Mutating a minibinder against a bacterial pyridoxamine 5'-phosphate oxidase domain protein

The binder covers an exposed beta-strand edge, a largely hydrophobic patch of sheet beside it and a few bordering loops. This surface belongs to a bacterial pyridoxamine 5'-phosphate oxidase N-terminal domain-containing protein. The 68-residue minibinder pairs its fourth strand with that edge and lays its helix across the patch. All structures and binding outcomes here are predictions, with no experimental measurements behind them.

Target sequence: MLDKIQPHAVLATEYGGQPYTSLIAYALTPDTKGLIFITPRSTRKYTNILKNERVSLLIDTRKNTPEDYLSAESITILGKAHPVRKGTQWERLIRVFTEKHSRLGKVTDSPKTALILVEISTCIHVTQFQSVTIWEVS

Starting design, which is the first running best: SRVRIRVGGLPAVAELVRRDDDPNDPRPWRLIVRLSTGTVITIKAPSAALARRTFARVLAIFGLDLEQ

The two are predicted to dock like this:
Amino acid sequence: MLDKIQPHAVLATEYGGQPYTSLIAYALTPDTKGLIFITPRSTRKYTNILKNERVSLLIDTRKNTPEDYLSAESITILGKAHPVRKGTQWERLIRVFTEKHSRLGKVTDSPKTALILVEISTCIHVTQFQSVTIWEVS
Amino acid sequence: SRVRIRVGGLPAVAELVRRDDDPNDPRPWRLIVRLSTGTVITIKAPSAALARRTFARVLAIFGLDLEQ
């Protein structure tokens, strides 16, 4: 049982040399090869992804207290993001997402909403200021 | 040696090895976890202990169970 489970991540996207960060609700795919989230198709994160598939995400355990200086950990996730077309894969992945984020179930039905799959290549785990380890997925 | 484990309910095999092929590699330890789905996770760390700790901590942060 983890008191540090994080339902949200910071997503970084980029186009034209301009980084853009935003908050997303995410779920991991069961095989841990991917990460999924939903977004309105009208958002900058969505349009950036269409133009540049390379993304990163930050997940962290911060509590925004002084204890974070010593105990907070972070995971930087590097990967490639793609919209998922409606179909069998979409139905399987949207179920994974809504099981974690049940309050967002009706939003997933909207034609204005896209499901994004991030295929993870690397995670970088940082603890206690300078401890860095590399987690590679293949 | 290889150890059978479960990651998020999925069977997996974990193996911890040290690479000797680059003396300048700051993270020569490899914890290699092969999930039954075909996914391979490789953790690169400066020590065996850090490799194991990272695996456990990242799974914990992701909310995934680790069982032997």
């Amino acid at each position: 049982m983890l008191d540090k489970i994080q339902p949200h991540a910071v997503l970084a996207t980029e186009y034209g040399g301009q980084p853009y960060t935003s908050l997303i609700a995410y779920a991991l795919t069961p095989d841990t090869k991917g990460l999924i989230f939903i977004t309105p198709r009208s958002t900058r994160k969505y349009t950036n992804i269409l133009k540049n598939e390379r993304v990163s995400l930050l997940i962290d355990t911060r509590k925004n207290t002084p204890e974070d200086y010593l105990s907070a950990e972070s995971i930087t996730i590097l990967g490639k993001a793609h919209p998922v077309r409606k179909g069998t894969q979409w139905e399987r992945l949207i179920r994974v997402f809504t099981e974690k984020h049940s309050r967002l179930g009706k939003v997933t039905d909207s034609p204005k909403t896209a499901l994004i799959l991030v295929e993870i290549s690397t995670c970088i785990h940082v603890t206690q200021f300078q401890s860095v380890t590399i987690w590679e997925v293949s | 040696s290889r150890v059978r484990i479960r990651v998020g309910g999925l069977p997996a095999v974990a193996e911890l090895v040290r690479r000797d092929d680059d003396p300048n590699d700051p993270r020569p330890w490899r914890l290699i976890v092969r999930l039954s789905t075909g996914t391979v996770i490789t953790i690169k760390a400066p020590s065996a202990a850090l490799a194991r700790r990272t695996f456990a901590r990242v799974l914990a942060i992701f909310g995934l169970d680790l069982e032997q």

The binder's helix residue Phe62 rests against target Leu28, Ile59, Ile75 and Ile77, and its loop residue Leu64 also meets Leu28. What does Phe62Leu/Leu64Glu do? It is predicted to impair binding, and no reliable bound structure emerges. Shrinking one side chain and charging the other probably suits this greasy patch poorly, though their effects cannot be separated.

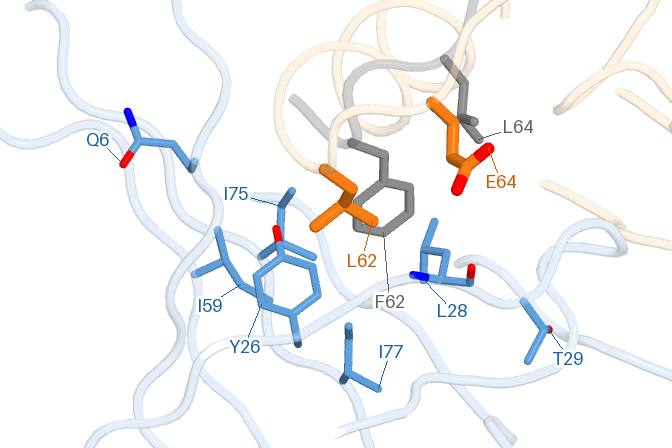
Phe62Leu/Leu64Glu near target Leu28, Ile59, Ile75 and Ile77, with old side chains gray, new ones orange and target residues blue. In every panel, a dashed line is a polar contact in that particular model; the text follows the consensus of the predictions, so the two can differ.

What if binder Ile41, which leans on target Trp135 from the pairing strand, becomes arginine? Ile41Arg is predicted to impair binding. The binder's placement is uncertain, but partly burying a charge here may be costly.

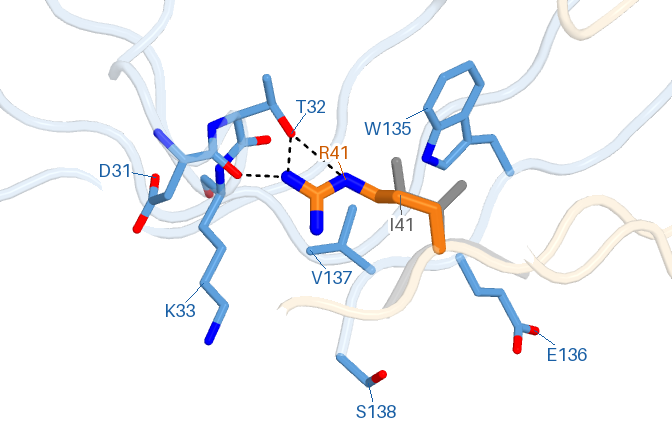
Ile41Arg beside target Thr32, Trp135 and Val137.

On the same binder strand, Lys44 pairs with the backbone of target Ile134 and forms a salt bridge with Glu136, while helix residue Phe55 contacts target Trp135. How does Lys44Tyr/Phe55Tyr fare? Predicted binding is impaired, and the new contacts are unresolved. Losing the positive charge or burying a hydroxyl could be responsible.

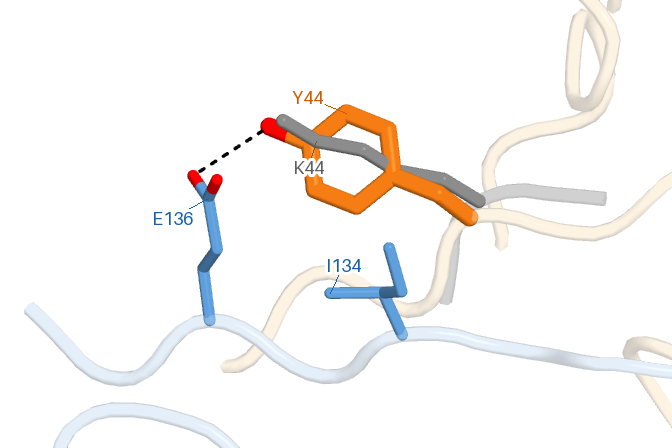
Lys44Tyr with target Ile134 and Glu136.

Binder Thr37 sits in a loop against target Asp31. What follows from Thr37Ser? Binding is predicted to stay about the same, although the complex cannot be modelled with confidence. The methyl group seems to matter little, and the starting design remains the running best.

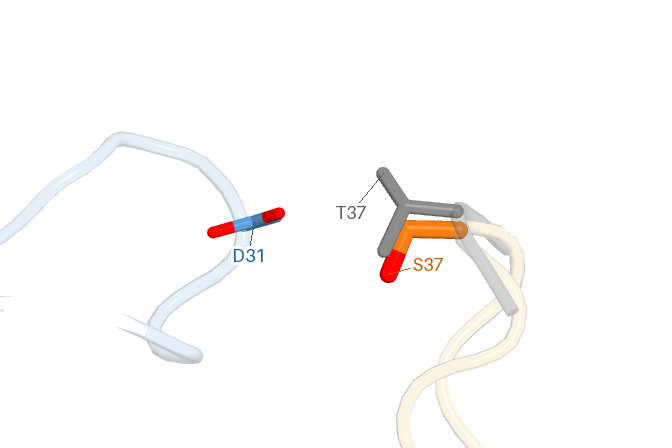
Thr37Ser next to target Asp31.

How does Phe55Glu, which replaces the binder helix's ring against target Trp135, affect the design? It is predicted to impair binding and leaves the docking uncertain. A carboxylate is probably a poor substitute for a nonpolar ring beside the indole.

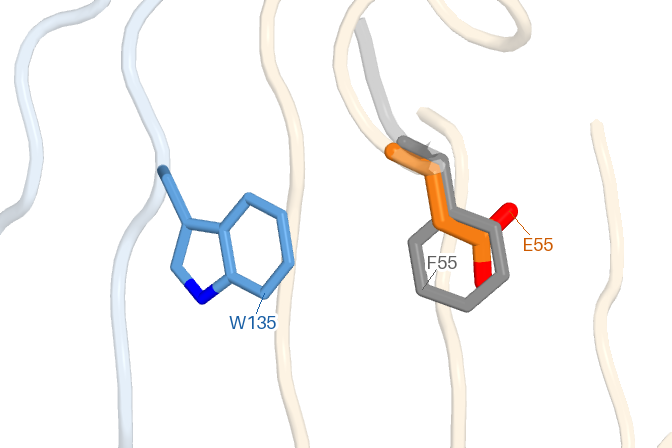
Phe55Glu beside target Trp135.

Leu35, in the binder's third strand, grazes target Asp31 and Thr32, and its loop residue Gly63 grazes target Ile5. What comes of Leu35Ala/Gly63Gln? The pair is predicted to impair binding, with no dependable placement. Such faint contacts do not explain this; the binder's own fold may need leucine's bulk or glycine's flexibility.

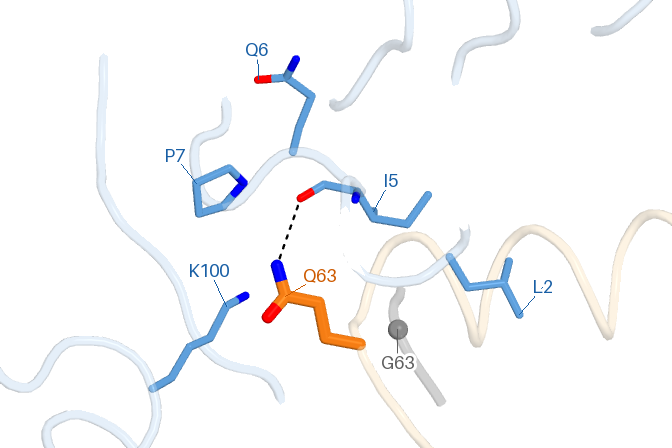
Gly63Gln near target Ile5, Gln6 and Pro7.

Val58, on the binder's helix, nestles among target Ile75, His125 and Trp135. What is the effect of Val58Leu? The mutation is predicted to impair binding. No trustworthy complex shows why, but the space may be too snug for a longer side chain.

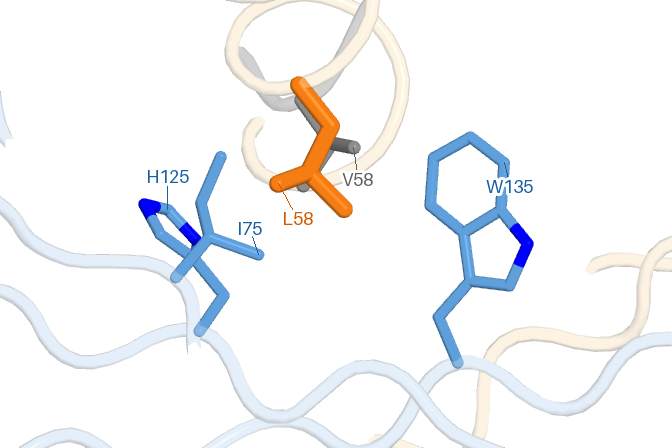
Val58Leu among target Ile75, His125 and Trp135.

Binder Pro46 lies in a loop and only brushes target Thr133. What happens with Pro46Tyr? Predicted binding is essentially unchanged, and the mutation is not kept. The tyrosine merely skims target Ser131, suggesting a peripheral position. Elsewhere, binder Phe62 gains contact with target Tyr26, while binder Thr54 stops packing against target His125.

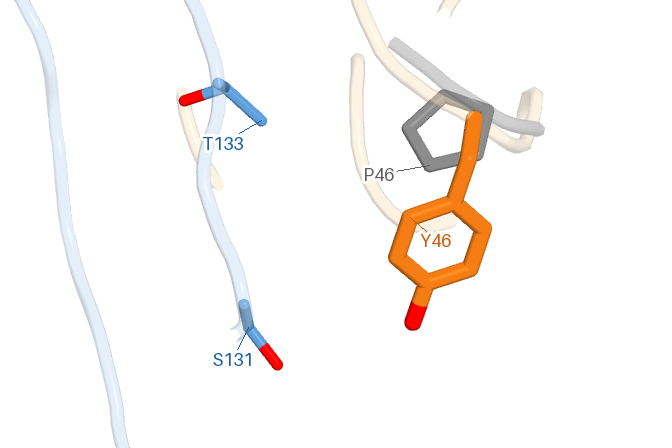
Pro46Tyr near target Ser131 and Thr133.

Leu10, in the binder's second strand, just reaches target Pro30, and binder Ile41 lies against target Trp135. How does Leu10Phe/Ile41Tyr compare with the running best? It is predicted to improve binding, and both mutations are carried forward. Tyr41 hydrogen-bonds to target Thr32 and packs against Trp135 and Val137, while Phe10 still hardly meets Pro30 and binder Thr54 loses its packing against target His125. The contacts point to the tyrosine, though this design does not isolate it.

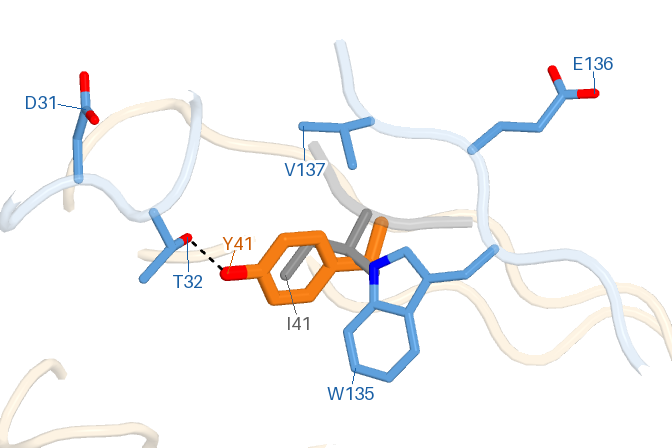
Ile41Tyr with target Thr32, Trp135 and Val137.

With binder Tyr41 now linking target Thr32, Trp135 and Val137, what does Tyr41Leu do? The prediction is impaired binding. Leucine keeps the contacts with Trp135 and Val137 but loses the hydrogen bond to Thr32, and a new backbone bond between binder Ile61 and target Gln6 does not compensate. The ring, its polar group or both appear to matter.

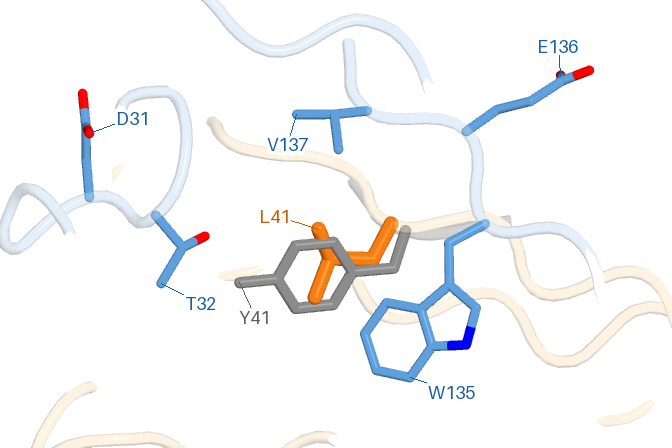
Tyr41Leu with target Thr32, Trp135 and Val137.

The binder's strand residue Ile43 touches target Trp135, and its helix residue Leu50 touches target Ser131 and Thr133. Where does Ile43Phe/Leu50Glu lead? It is predicted to impair binding severely, with no convincing bound arrangement. The ring may crowd Trp135, or the glutamate may spoil the packing that leucine supplies.

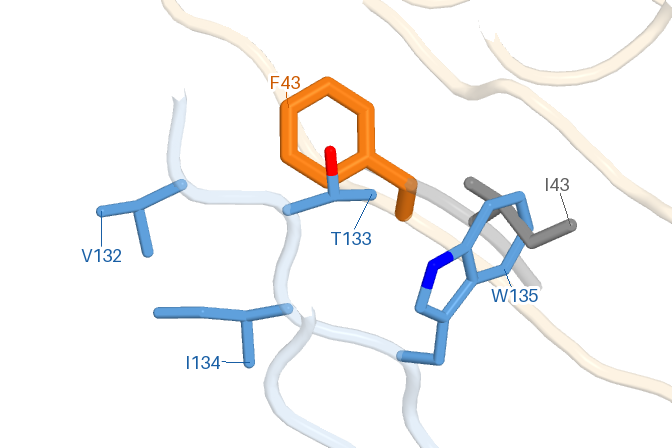
Ile43Phe alongside target Val132 to Trp135.

On the binder's helix, Arg53 has no consistent target partner, whereas Val58 meets target Ile75, His125 and Trp135. What about Arg53Gln/Val58Leu? Predicted binding is greatly impaired, and the binder cannot be placed reliably. Leucine is the likelier cause, given its earlier result alone, but the glutamine may contribute.

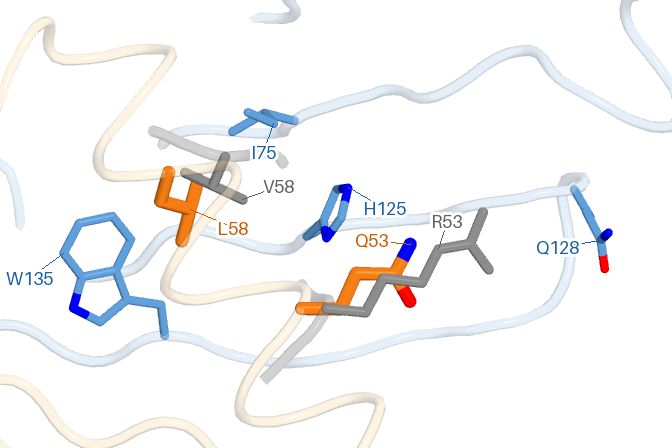
Arg53Gln/Val58Leu near target Ile75, His125, Gln128 and Trp135.

Binder Lys44 bonds to the backbone of target Ile134, and both packs against and forms a salt bridge with Glu136. How does Lys44Arg fare? It is predicted to impair binding. Arginine keeps the backbone bond and salt bridge, but its packing shifts from Glu136 to Ile134, so shape may count here as well as charge.

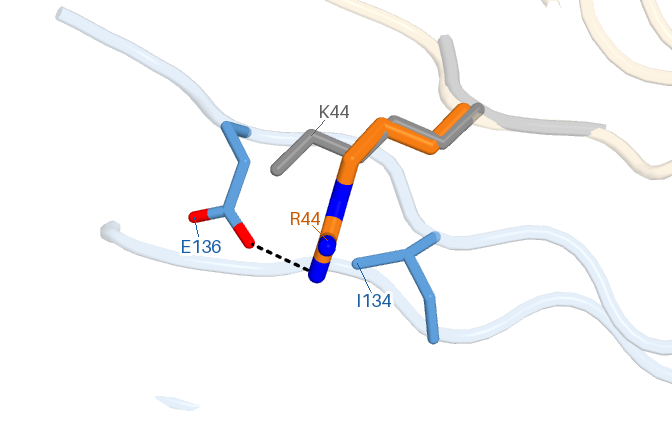
Lys44Arg with target Ile134 and Glu136.

In the running best, the binder's helix residue Leu59 makes only glancing contact with target Trp135. What does Leu59Phe bring? Impaired binding is predicted, without a well-defined complex. The old contact explains little, though a bulkier ring could disturb how the helix sits.

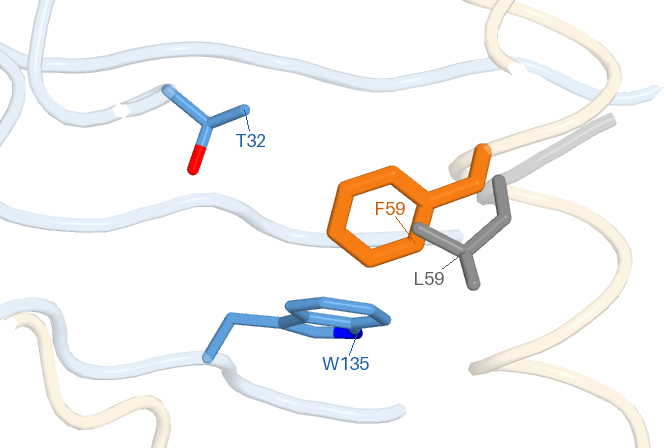
Leu59Phe near target Thr32 and Trp135.

Binder Ile43 rests on target Trp135, and Arg57 on the binder's helix forms a salt bridge with target Glu73. What results from Ile43Gln/Arg57Tyr? The pair is predicted to impair binding sharply, and its contacts cannot be assigned. One mutation makes a nonpolar contact polar and the other removes a charge pair, so either could be costly.

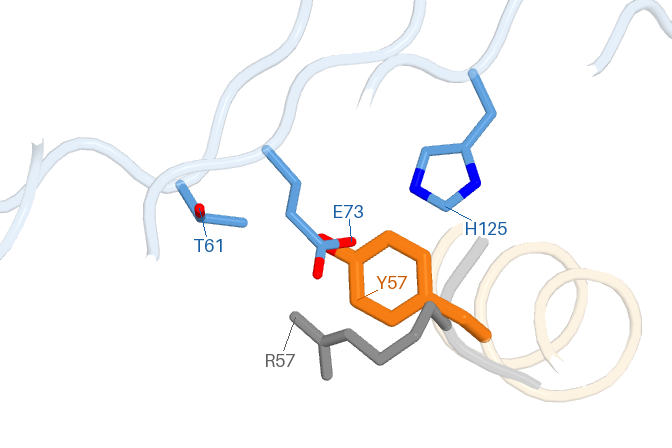
Arg57Tyr near target Thr61, Glu73 and His125.

Binder Tyr41 hydrogen-bonds to target Thr32 and lies against Trp135 and Val137. What does Tyr41Trp change? It is predicted to improve binding and joins the running best. Tryptophan retains those interactions and also packs against Thr32, while binder Phe10 settles onto target Pro30. The larger ring probably fills the site better while still offering a hydrogen-bond donor.

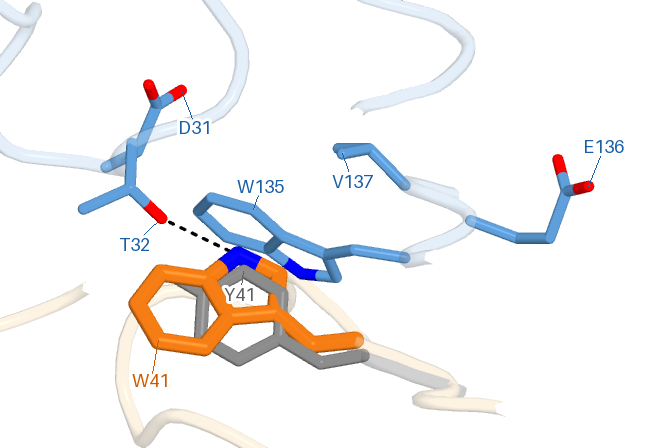
Tyr41Trp with target Thr32, Trp135 and Val137.

Binder Trp41 contacts target Thr32, Trp135 and Val137, and Ile61 on the binder's helix contacts target Gln6, Thr61, Glu73 and Ile75. How does Trp41Leu/Ile61Lys turn out? A large impairment of binding is predicted, with no credible docking. Leucine gives up the ring and its hydrogen bond, and lysine may add the cost of a charge beside Ile75.

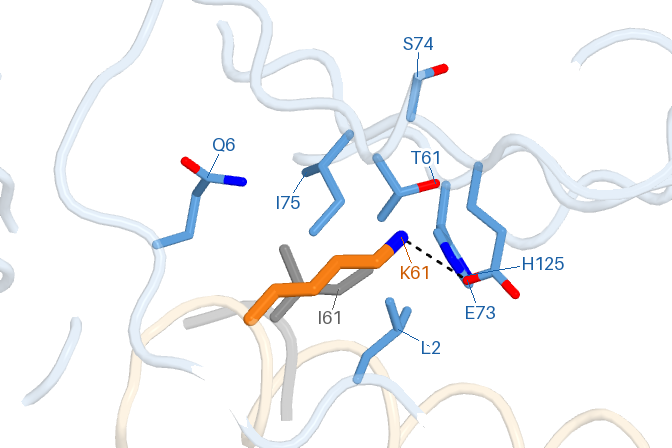
Ile61Lys among target Gln6, Thr61, Glu73 and Ile75.

Thr54, on the binder's helix, now hydrogen-bonds to target His125 and Thr133 and packs against the latter. What is the effect of Thr54Ser? This mutation is predicted to improve binding and is kept. Serine bonds to target His125 and Trp135 while still touching Thr133. Dropping the methyl may let the hydroxyl orient better, outweighing the contacts that binder Phe10, Leu50 and Ile61 lose with target Pro30, Thr133 and Glu73, respectively.

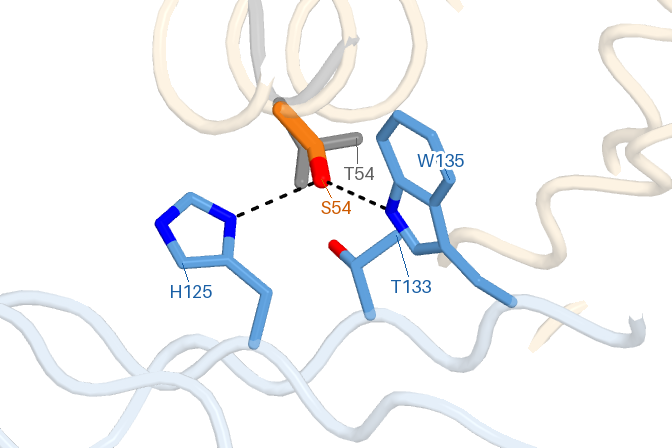
Thr54Ser among target His125, Thr133 and Trp135.

The binder's strand residues Val40 and Thr42 make backbone hydrogen bonds with target Ser138 and Glu136, respectively. What does Val40Thr/Thr42Arg do? Predicted binding improves, making this the running best. Both backbone bonds persist, and binder Lys44 gains packing against Glu136. Arginine may complement that glutamate's charge and threonine may suit an exposed strand, but no new salt bridge appears, and neither mutation can be credited alone.

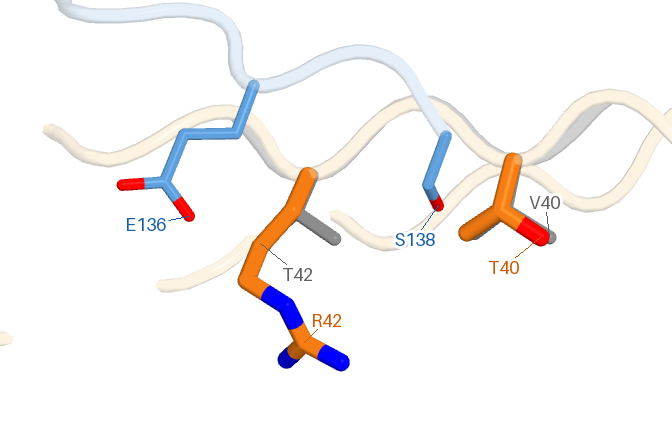
Val40Thr/Thr42Arg opposite target Glu136 and Ser138.

The best design overall carries Leu10Phe/Val40Thr/Ile41Trp/Thr42Arg/Thr54Ser. Its interface is modelled with confidence, and it is predicted to bind far better than the starting design.

Final sequence: SRVRIRVGGFPAVAELVRRDDDPNDPRPWRLIVRLSTGTTWRIKAPSAALARRSFARVLAIFGLDLEQ

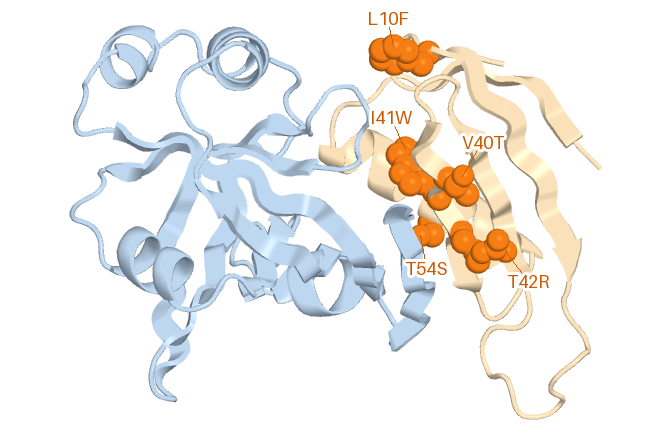
The whole final complex, with the target pale blue, the binder pale orange and side chains that differ from the start as orange spheres.

The predictions favor a binder that pairs with the target's edge strand through the backbone at positions 40, 42 and 44, and surrounds target Trp135 with nonpolar side chains at 41, 43, 55 and 58. Position 41 does best with a large aromatic that can hydrogen-bond to target Thr32: tryptophan ranks above tyrosine, and tyrosine above leucine. Position 54 prefers serine's small hydroxyl side chain between target His125 and Trp135. Binder Ile61, Phe62 and Leu64 cover the hydrophobic patch around target Leu28 and Ile75, while binder Lys44 and Arg57 meet the charges of target Glu136 and Glu73. Threonine at 40 and arginine at 42 are favored as a pair.

The predictions disfavor arginine at binder position 41, glutamate at 55, extra bulk at 58 or 59, and even arginine for lysine at 44. Replacing Ile43 or putting charges at 50, 61 or 64 also looks unfavorable, although that evidence comes only from paired mutations.